# Nanobody substitutions against an aspartyl-tRNA synthetase

The target is an aspartyl-tRNA synthetase from Alphaproteobacteria, possibly a single domain of it.

Target sequence: MAIRHLAAAAVSLALAGAACAAESRGPVTNLPLPRYVSMKAATGNVRRGPSLTHKIDWVFKRRGMPLEITAEYGHWRRVQDRDGAGGWVHYALLSGVRTVLVEEDMLTVHARPDTRAPVTAAFELGVVARLGECETEWCEISAGGYSGWAPKKKLWGVAPDELRE

Starting nanobody sequence: QVQLVESGGGSVQPGESLRLSCQASGRISRFSAMAWYRQAPGKQRELVARISDSGFEIYGDSAWGRFTISRDNTRNTVYLQMTSLNVEDTAVYYCNGSTYDPELRKTTDNYWGRGTQVTVSS

Modelled complex:
């Protein structure tokens, strides 16, 4: 009658193990892949491959722009922007400082992570904001001296399941 | 319905400059990014420059240092200022506008102009 409780514990362990095994990690940094970073430099050469001998396909221009790292090799990181343009950049062009793009015009942000909480600001489409704390569905963001909580679904530069303190 | 109309193409000598313009029409949502592509005879279309709603600019290697993309957000118009033109810049130049859906986390639409010819005579 009470023996069936042991099966529930086994199922829980299997689910936890499967989630951990799915995580991809960078072979150089042992940090998650993919992951978000920002541009440290004002401009950066984006190359076809992970060395100085590879052709420059693009030059990126915007300090603080969020980018997604998808691969690592030596001193090089493969990045892509929101629209899928990318290639290999030298790691010194990147910063671990987190930023996001505001993806809704006049995005209201709130004093708490709740649509009924007081509105503290509204951000225009395309604003690059500093990323603060994140809960399950909300992140706090700041730009131009204003801050507040916004839904993650309205931001680019943060993973849907990402938590931050 | 959104339409993109390019202008400013033409024939010039090496070392000269041109300014291309692309005006978007329609009353649909604003583009999240606008771009210039080009296609020379016998070559694949390539991105020349792109500018996003956040002011993020991307340049192709051949354009960097010589070409400048800019946008007038009020009129939804993008420009390509081209300087120091050479024969290798001869191509049809296409305007592109795109929208990004943050809930789907992908570009949902791409709009293309009909192109404007740029010819740099040898």
């Amino acid at each position: 009658m009470a023996i069936r409780h042991l099966a529930a514990a086994a199922v829980s362990l299997a689910l936890a193990g499967a989630a951990c095994a799915a995580e991809s990690r960078g072979p150089v940094t042992n940090l998650p892949l993919p992951r978000y970073v920002s541009m440290k430099a004002a401009t950066g050469n984006v190359r076809r491959g992970p060395s100085l001998t590879h052709k420059i396909d693009w030059v990126f221009k915007r300090r603080g722009m969020p980018l997604e790292i998808t691969a690592e090799y030596g001193h090089w990181r493969r990045v892509q922007d929101r629209d899928g343009a990318g290639g290999w950049v030298h790691y010194a062009l990147l910063s671990g400082v987190r930023t996001v793009l505001v993806e809704e015009d006049m995005l209201t942000v709130h004093a708490r992570p709740d649509t009924r909480a007081p509105v503290t600001a509204a951000f225009e489409l395309g604003v690059v904001a500093r990323l603060g704390e994140c809960e399950t569905e909300w992140c706090e963001i700041s730009a131009g001296g204003y801050s507040g909580w916004a839904p993650k679904k309205k931001l680019w530069g943060v993973a849907p399941d990402e938590l931050r303190e | 319905q959104v339409q993109l109309v390019e202008s400013g193409g033409g024939s010039v000598q090496p070392g000269e400059s041109l300014r291309l313009s692309c005006q978007a029409s329609g009353r649909i949502s604003r583009f999240s990014a606008m771009a210039w592509y080009r296609q020379a005879p016998g070559k694949q279309r390539e991105l020349v420059a792109r500018i996003s709603d956040s002011g993020f600019e991307i340049y192709g290697d051949s354009a960097w240092g010589r070409f400048t993309i800019s946008r007038d957000n009020t009129r939804n118009t993008v420009y390509l200022q081209m300087t120091s033109l050479n024969v290798e810049d001869t191509a049809v130049y296409y305007c592109n506008g795109s929208t990004y859906d943050p809930e789907l986390r992908k570009t949902t639409d791409n709009y293309w102009g009909r192109g404007t010819q740029v010819t740099v005579s040898s």

Residues are numbered sequentially along each chain, without an antibody numbering scheme. The nanobody's CDR2 and neighbouring framework lay along the target strand from D57 to K61. CDR2 also reached the target's charged D81, R82 and D83, while CDR3 met target E103 and a lysine-rich loop from K152 to W156. All structures and binding effects described here came from computation, not experiment.

## 1. R105K

In CDR3, R105 hydrogen-bonded to the backbone of target V158 and rested against P160. Substituting lysine was predicted to weaken binding. K105 bonded to the backbone of target L155 instead, and losing the proline contact may have contributed. The starting design was kept.

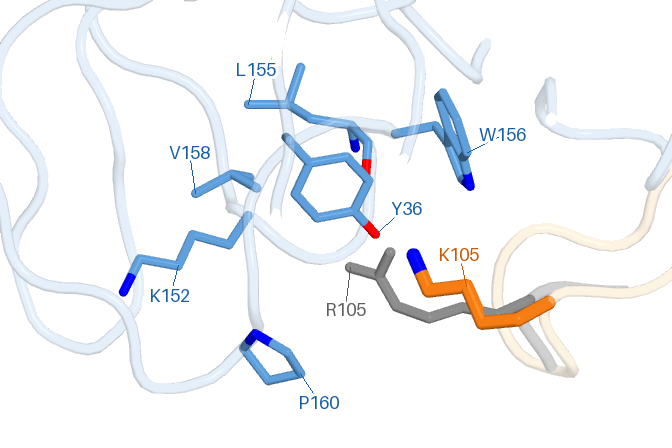
R105K near target L155, V158 and P160, with the old side chain gray, the new one orange and target residues blue. Throughout, dashed lines are the polar contacts of just the one model drawn; the discussion ignores those that don't recur across predictions.

## 2. P102H

P102, also in CDR3, lay against target E103. With histidine there, the modelled interaction got much weaker. H102 kept that contact and added a hydrogen bond to it, so the contacts do not explain the loss. Proline's rigidity may have helped shape the loop.

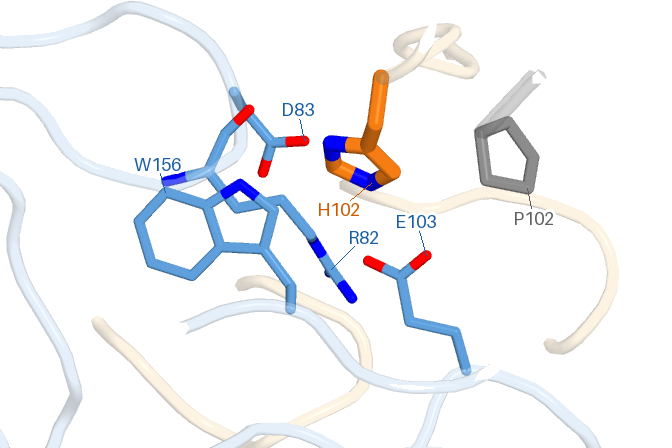
P102H near target R82, D83, E103 and W156, with the old binder overlaid on the new pose.

## 3. D53R

D53 in CDR2 formed a salt bridge with target R82, touched G126 and sat near the like-charged target E103. Reversing its charge was predicted to diminish binding sharply. R53 now faced the positive target R82, and the pose shifted. Despite some new contacts, binder R50 lost its bridge to target D81, and binder L47 left target W58. Repulsion probably replaced a useful attraction.

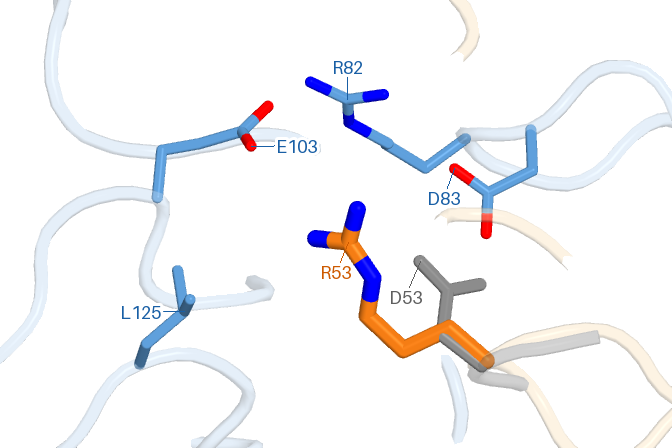
D53R near target R82, D83, E103 and L125, with the old binder overlaid on the new pose.

## 4. Y59I

Y59 in CDR2 made a backbone-to-backbone hydrogen bond with target V59. Isoleucine was predicted to strengthen binding, and this became the best design so far. I59 preserved the bond and touched target K61, although binder S32 and W64 each lost a contact. Beta-branched residues favor extended backbones, which may have suited this strand pairing.

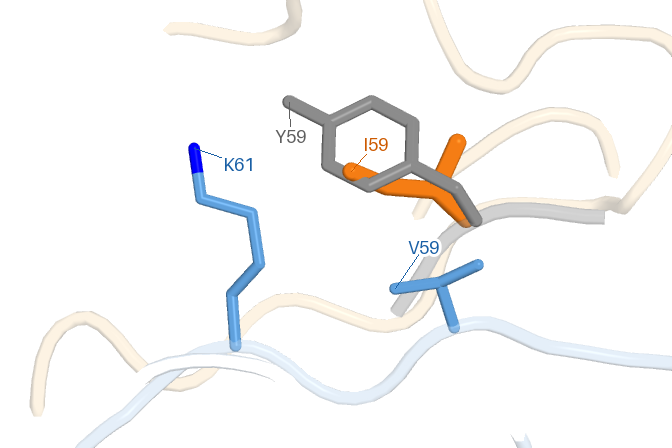
Y59I beside target V59 and K61.

## 5. E103Y

The binder's own E103, in CDR3, leaned on target K153 and formed a salt bridge with K154. The modelled interaction got weaker with tyrosine. Y103 found no lasting contact, suggesting that these lysines were better served by a negative charge.

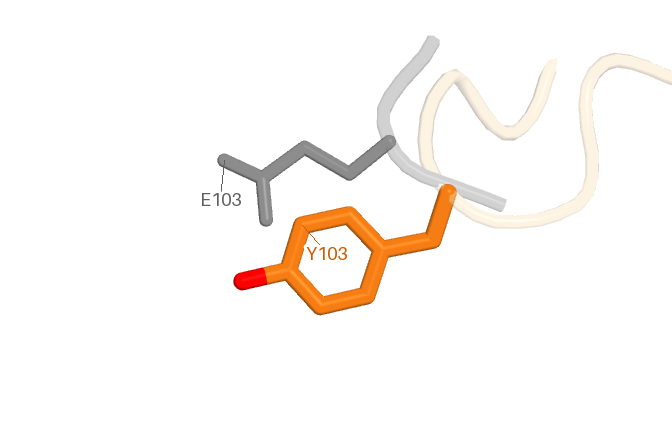
Binder E103Y, with the old binder overlaid on the new pose and no target residue close enough to draw.

## 6. R50Y and S54G

In CDR2, R50 formed salt bridges with target D81 and D83, while S54 made a backbone hydrogen bond with target R62 and touched G126. Together, the substitutions were predicted to weaken binding greatly. Y50 hydrogen-bonded to both aspartates but offered no charge, and G54 kept the R62 bond but lost G126. Either substitution could have been responsible.

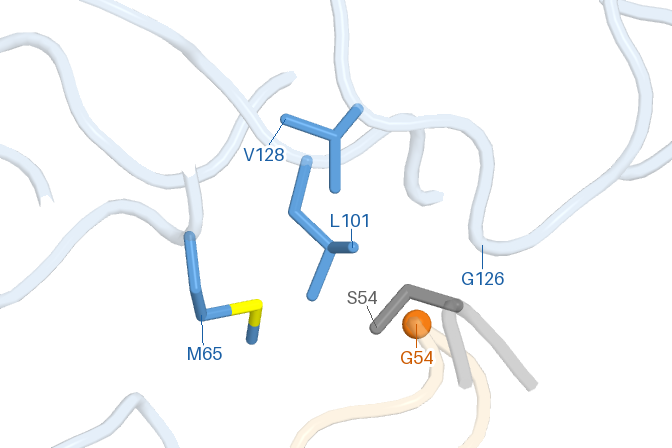
S54G near target M65, L101, G126 and V128.

## 7. S54F

This design replaced only S54, the small residue lying against target R62 and G126. Phenylalanine was predicted to diminish binding severely. No reliable binding pose emerged, plausibly because the ring was too large for the space.

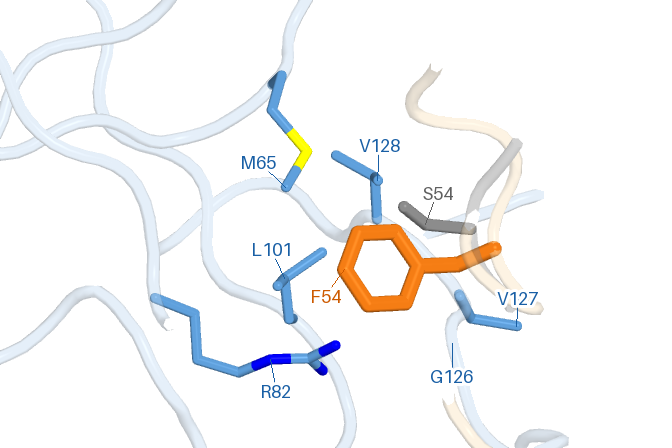
S54F overlaid on the earlier design's pose, near target M65, R82, L101 and G126 to V128.

## 8. Y100R

Y100 in CDR3 rested on target R82, E103 and W156. With arginine, the modelled interaction got stronger, making this the best design so far. R100 gave up W156 but formed salt bridges with target D83 and E103 and hydrogen-bonded to the backbone of R82. Pairing with two acids apparently outweighed the nearby positive charge of R82.

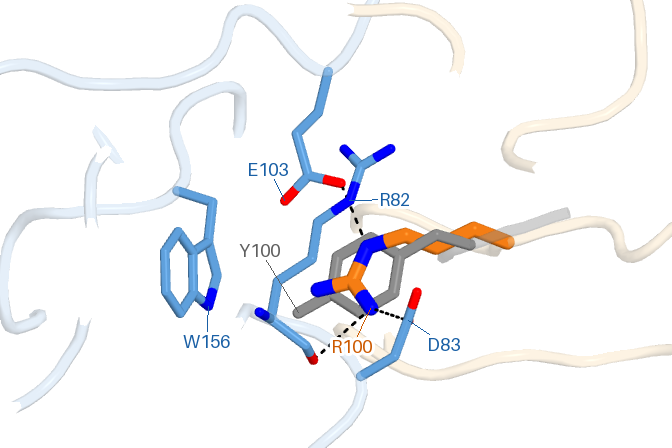
Y100R among target R82, D83, E103 and W156.

## 9. R50F

Binder R50, then salt-bridged to target D81, became phenylalanine. Predicted binding weakened drastically, and the nanobody could not be placed with confidence. A nonpolar ring offers a carboxylate neither charge nor hydrogen bonds, which probably explains the loss.

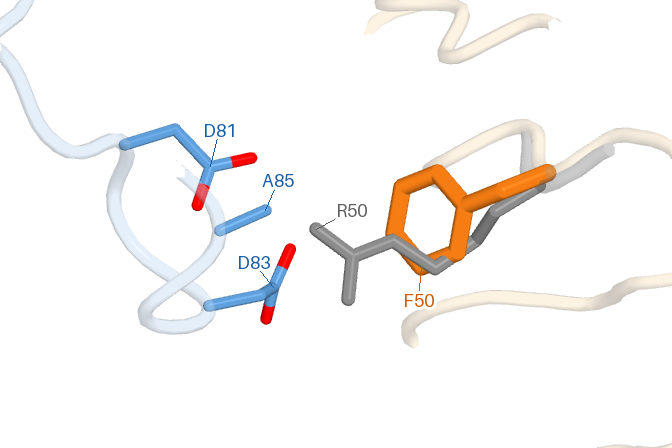
R50F near target D81, D83 and A85.

## 10. S54W and R100W

Tryptophan replaced both S54, beside target R62 and G126, and R100, which bridged target D83 and E103. The modelled interaction got far weaker. With no trustworthy pose, new contacts could not be read. Crowding at 54 and lost charge at 100 were both plausible causes.

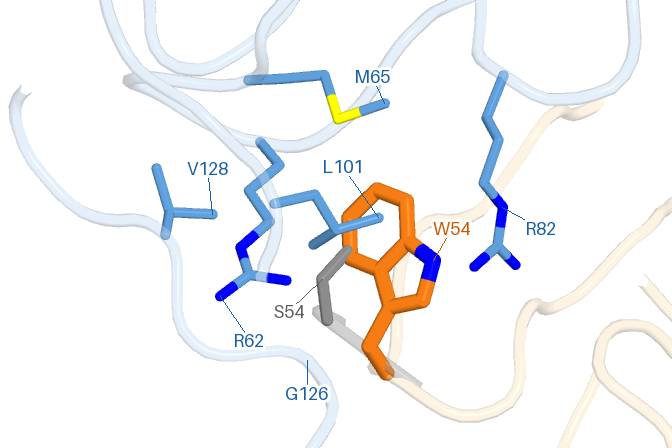
S54W near target R62, M65, R82, L101, G126 and V128.

## 11. G55D and R105K

G55 in CDR2 only grazed target K61 and R62, while R105 by now hydrogen-bonded to the backbones of target K152 and L155. The pair was predicted to boost binding and became the best design so far. K105 bonded to the backbones of target K153 and L155. D55 still made little contact, though its charge may have complemented the two basic residues nearby. R105K alone had fared worse in design 1, but on a different background, so neither substitution can take the credit.

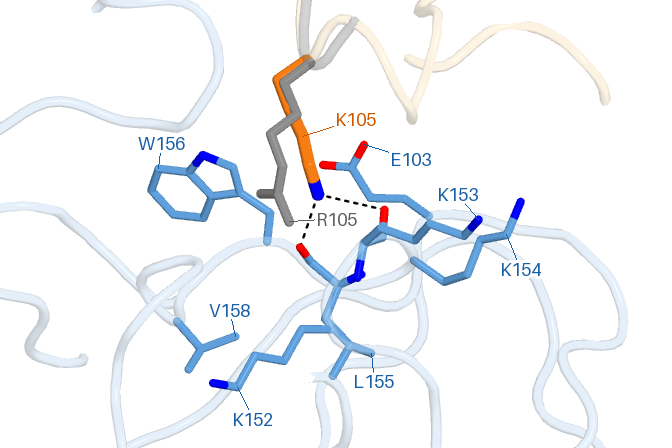
R105K beside target E103, K152 to W156 and V158.

## 12. D53E

D53 still bridged target R82 and touched G126. Lengthening it to glutamate left predicted binding essentially unchanged. E53 kept both contacts and reached target L125, while binder S54 gained a hydrogen bond to the backbone of G126. Set beside D53R, this suggested that charge mattered more than length. Aspartate was retained.

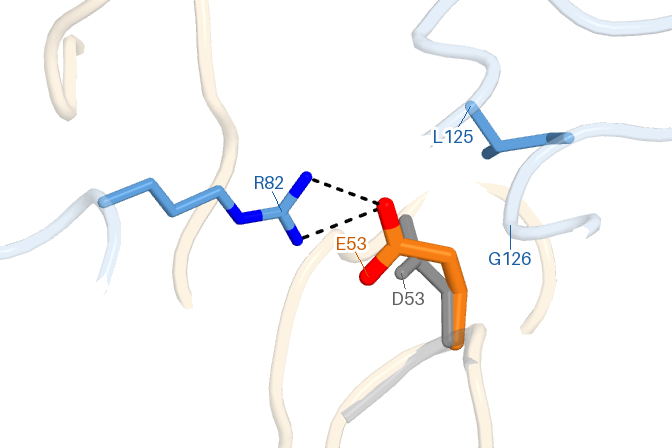
D53E beside target R82, L125 and G126.

## 13. R100N

R100 spanned target D83 and E103 and bonded to the backbone of R82. Asparagine was predicted to weaken binding substantially. N100 managed only a hydrogen bond to target D83, and binder K105 lost its bond to target K153. Short and neutral, asparagine apparently supplied neither arginine's salt bridges nor the earlier tyrosine's broad packing.

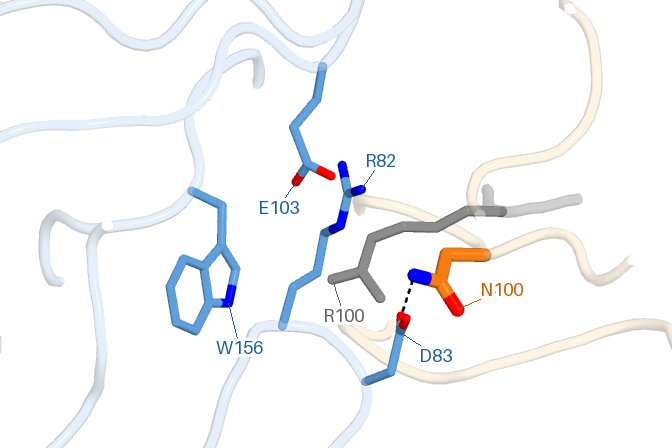
R100N among target R82, D83, E103 and W156.

## 14. R50A

R50, bridging target D81 and D83, was trimmed to alanine. The modelled interaction got much weaker, and no dependable pose was found. Since small and aromatic replacements both fared badly, the missing charge was a likelier cause than crowding.

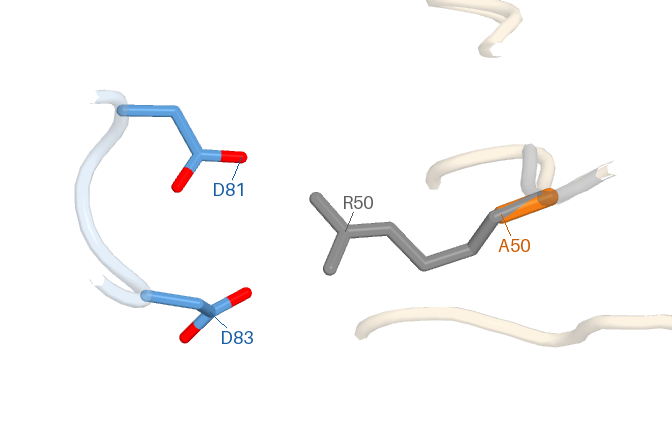
R50A overlaid on the earlier design's pose, near target D81 and D83.

## 15. S54W and K105Y

S54 lay against target R62 and G126, and K105 bonded to the backbones of target K153 and L155. Making both aromatic was predicted to diminish binding greatly. The model settled on no convincing pose. This echoed the earlier results with bulk at 54, but left the effect of K105Y unknown.

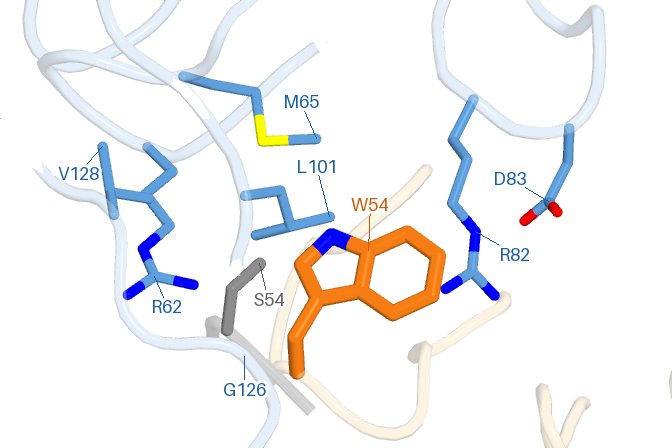
S54W near target R62, M65, R82, D83, L101, G126 and V128.

## 16. R100D

Aspartate replaced R100, the partner of target D83 and E103. Predicted binding weakened sharply, leaving the pose uncertain. A negative charge between two acids would be expected to repel both.

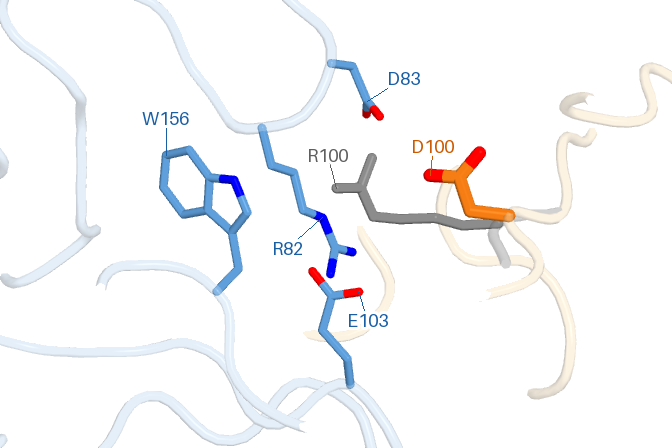
R100D overlaid on the earlier design's pose, near target R82, D83, E103 and W156.

## The final design

The best overall was design 11, carrying G55D, Y59I, Y100R and R105K. It was predicted to bind much more strongly than the start, with a confidently modelled interface.

Final sequence: QVQLVESGGGSVQPGESLRLSCQASGRISRFSAMAWYRQAPGKQRELVARISDSDFEIIGDSAWGRFTISRDNTRNTVYLQMTSLNVEDTAVYYCNGSTRDPELKKTTDNYWGRGTQVTVSS

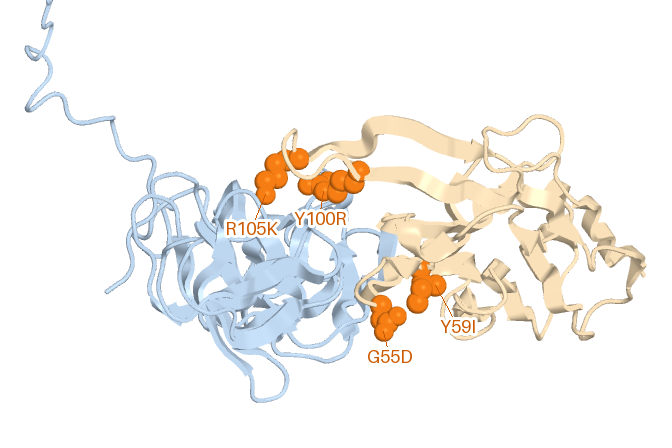
The final complex, with the target pale blue, the binder pale orange and the substituted side chains as orange spheres.

## What this target wants from a binder

The predictions favor matched charges around target D81, R82 and D83. That means arginine at binder 50 for D81 and D83, either acid at 53 for R82, and arginine at 100 for D83 and target E103. They also favor glutamate at binder 103, facing target K154.

Along the target strand, binder E57, I59 and D61 supplied backbone hydrogen bonds, with isoleucine preferred to tyrosine at 59. Binder L47, F56, I58 and W64 provided hydrophobic packing around target W58, V59, F60 and M65, though these were never varied. Serine at 54 and proline at 102 appear worth keeping, while D55 and K105 are supported only as a pair.

The predictions argue against bulky rings at 54, removing the charge at 50 or 103, reversing it at 53 or 100, and shortening 100 to asparagine. An extra hydrogen bond alone, as with P102H or D53E, did not ensure stronger predicted binding.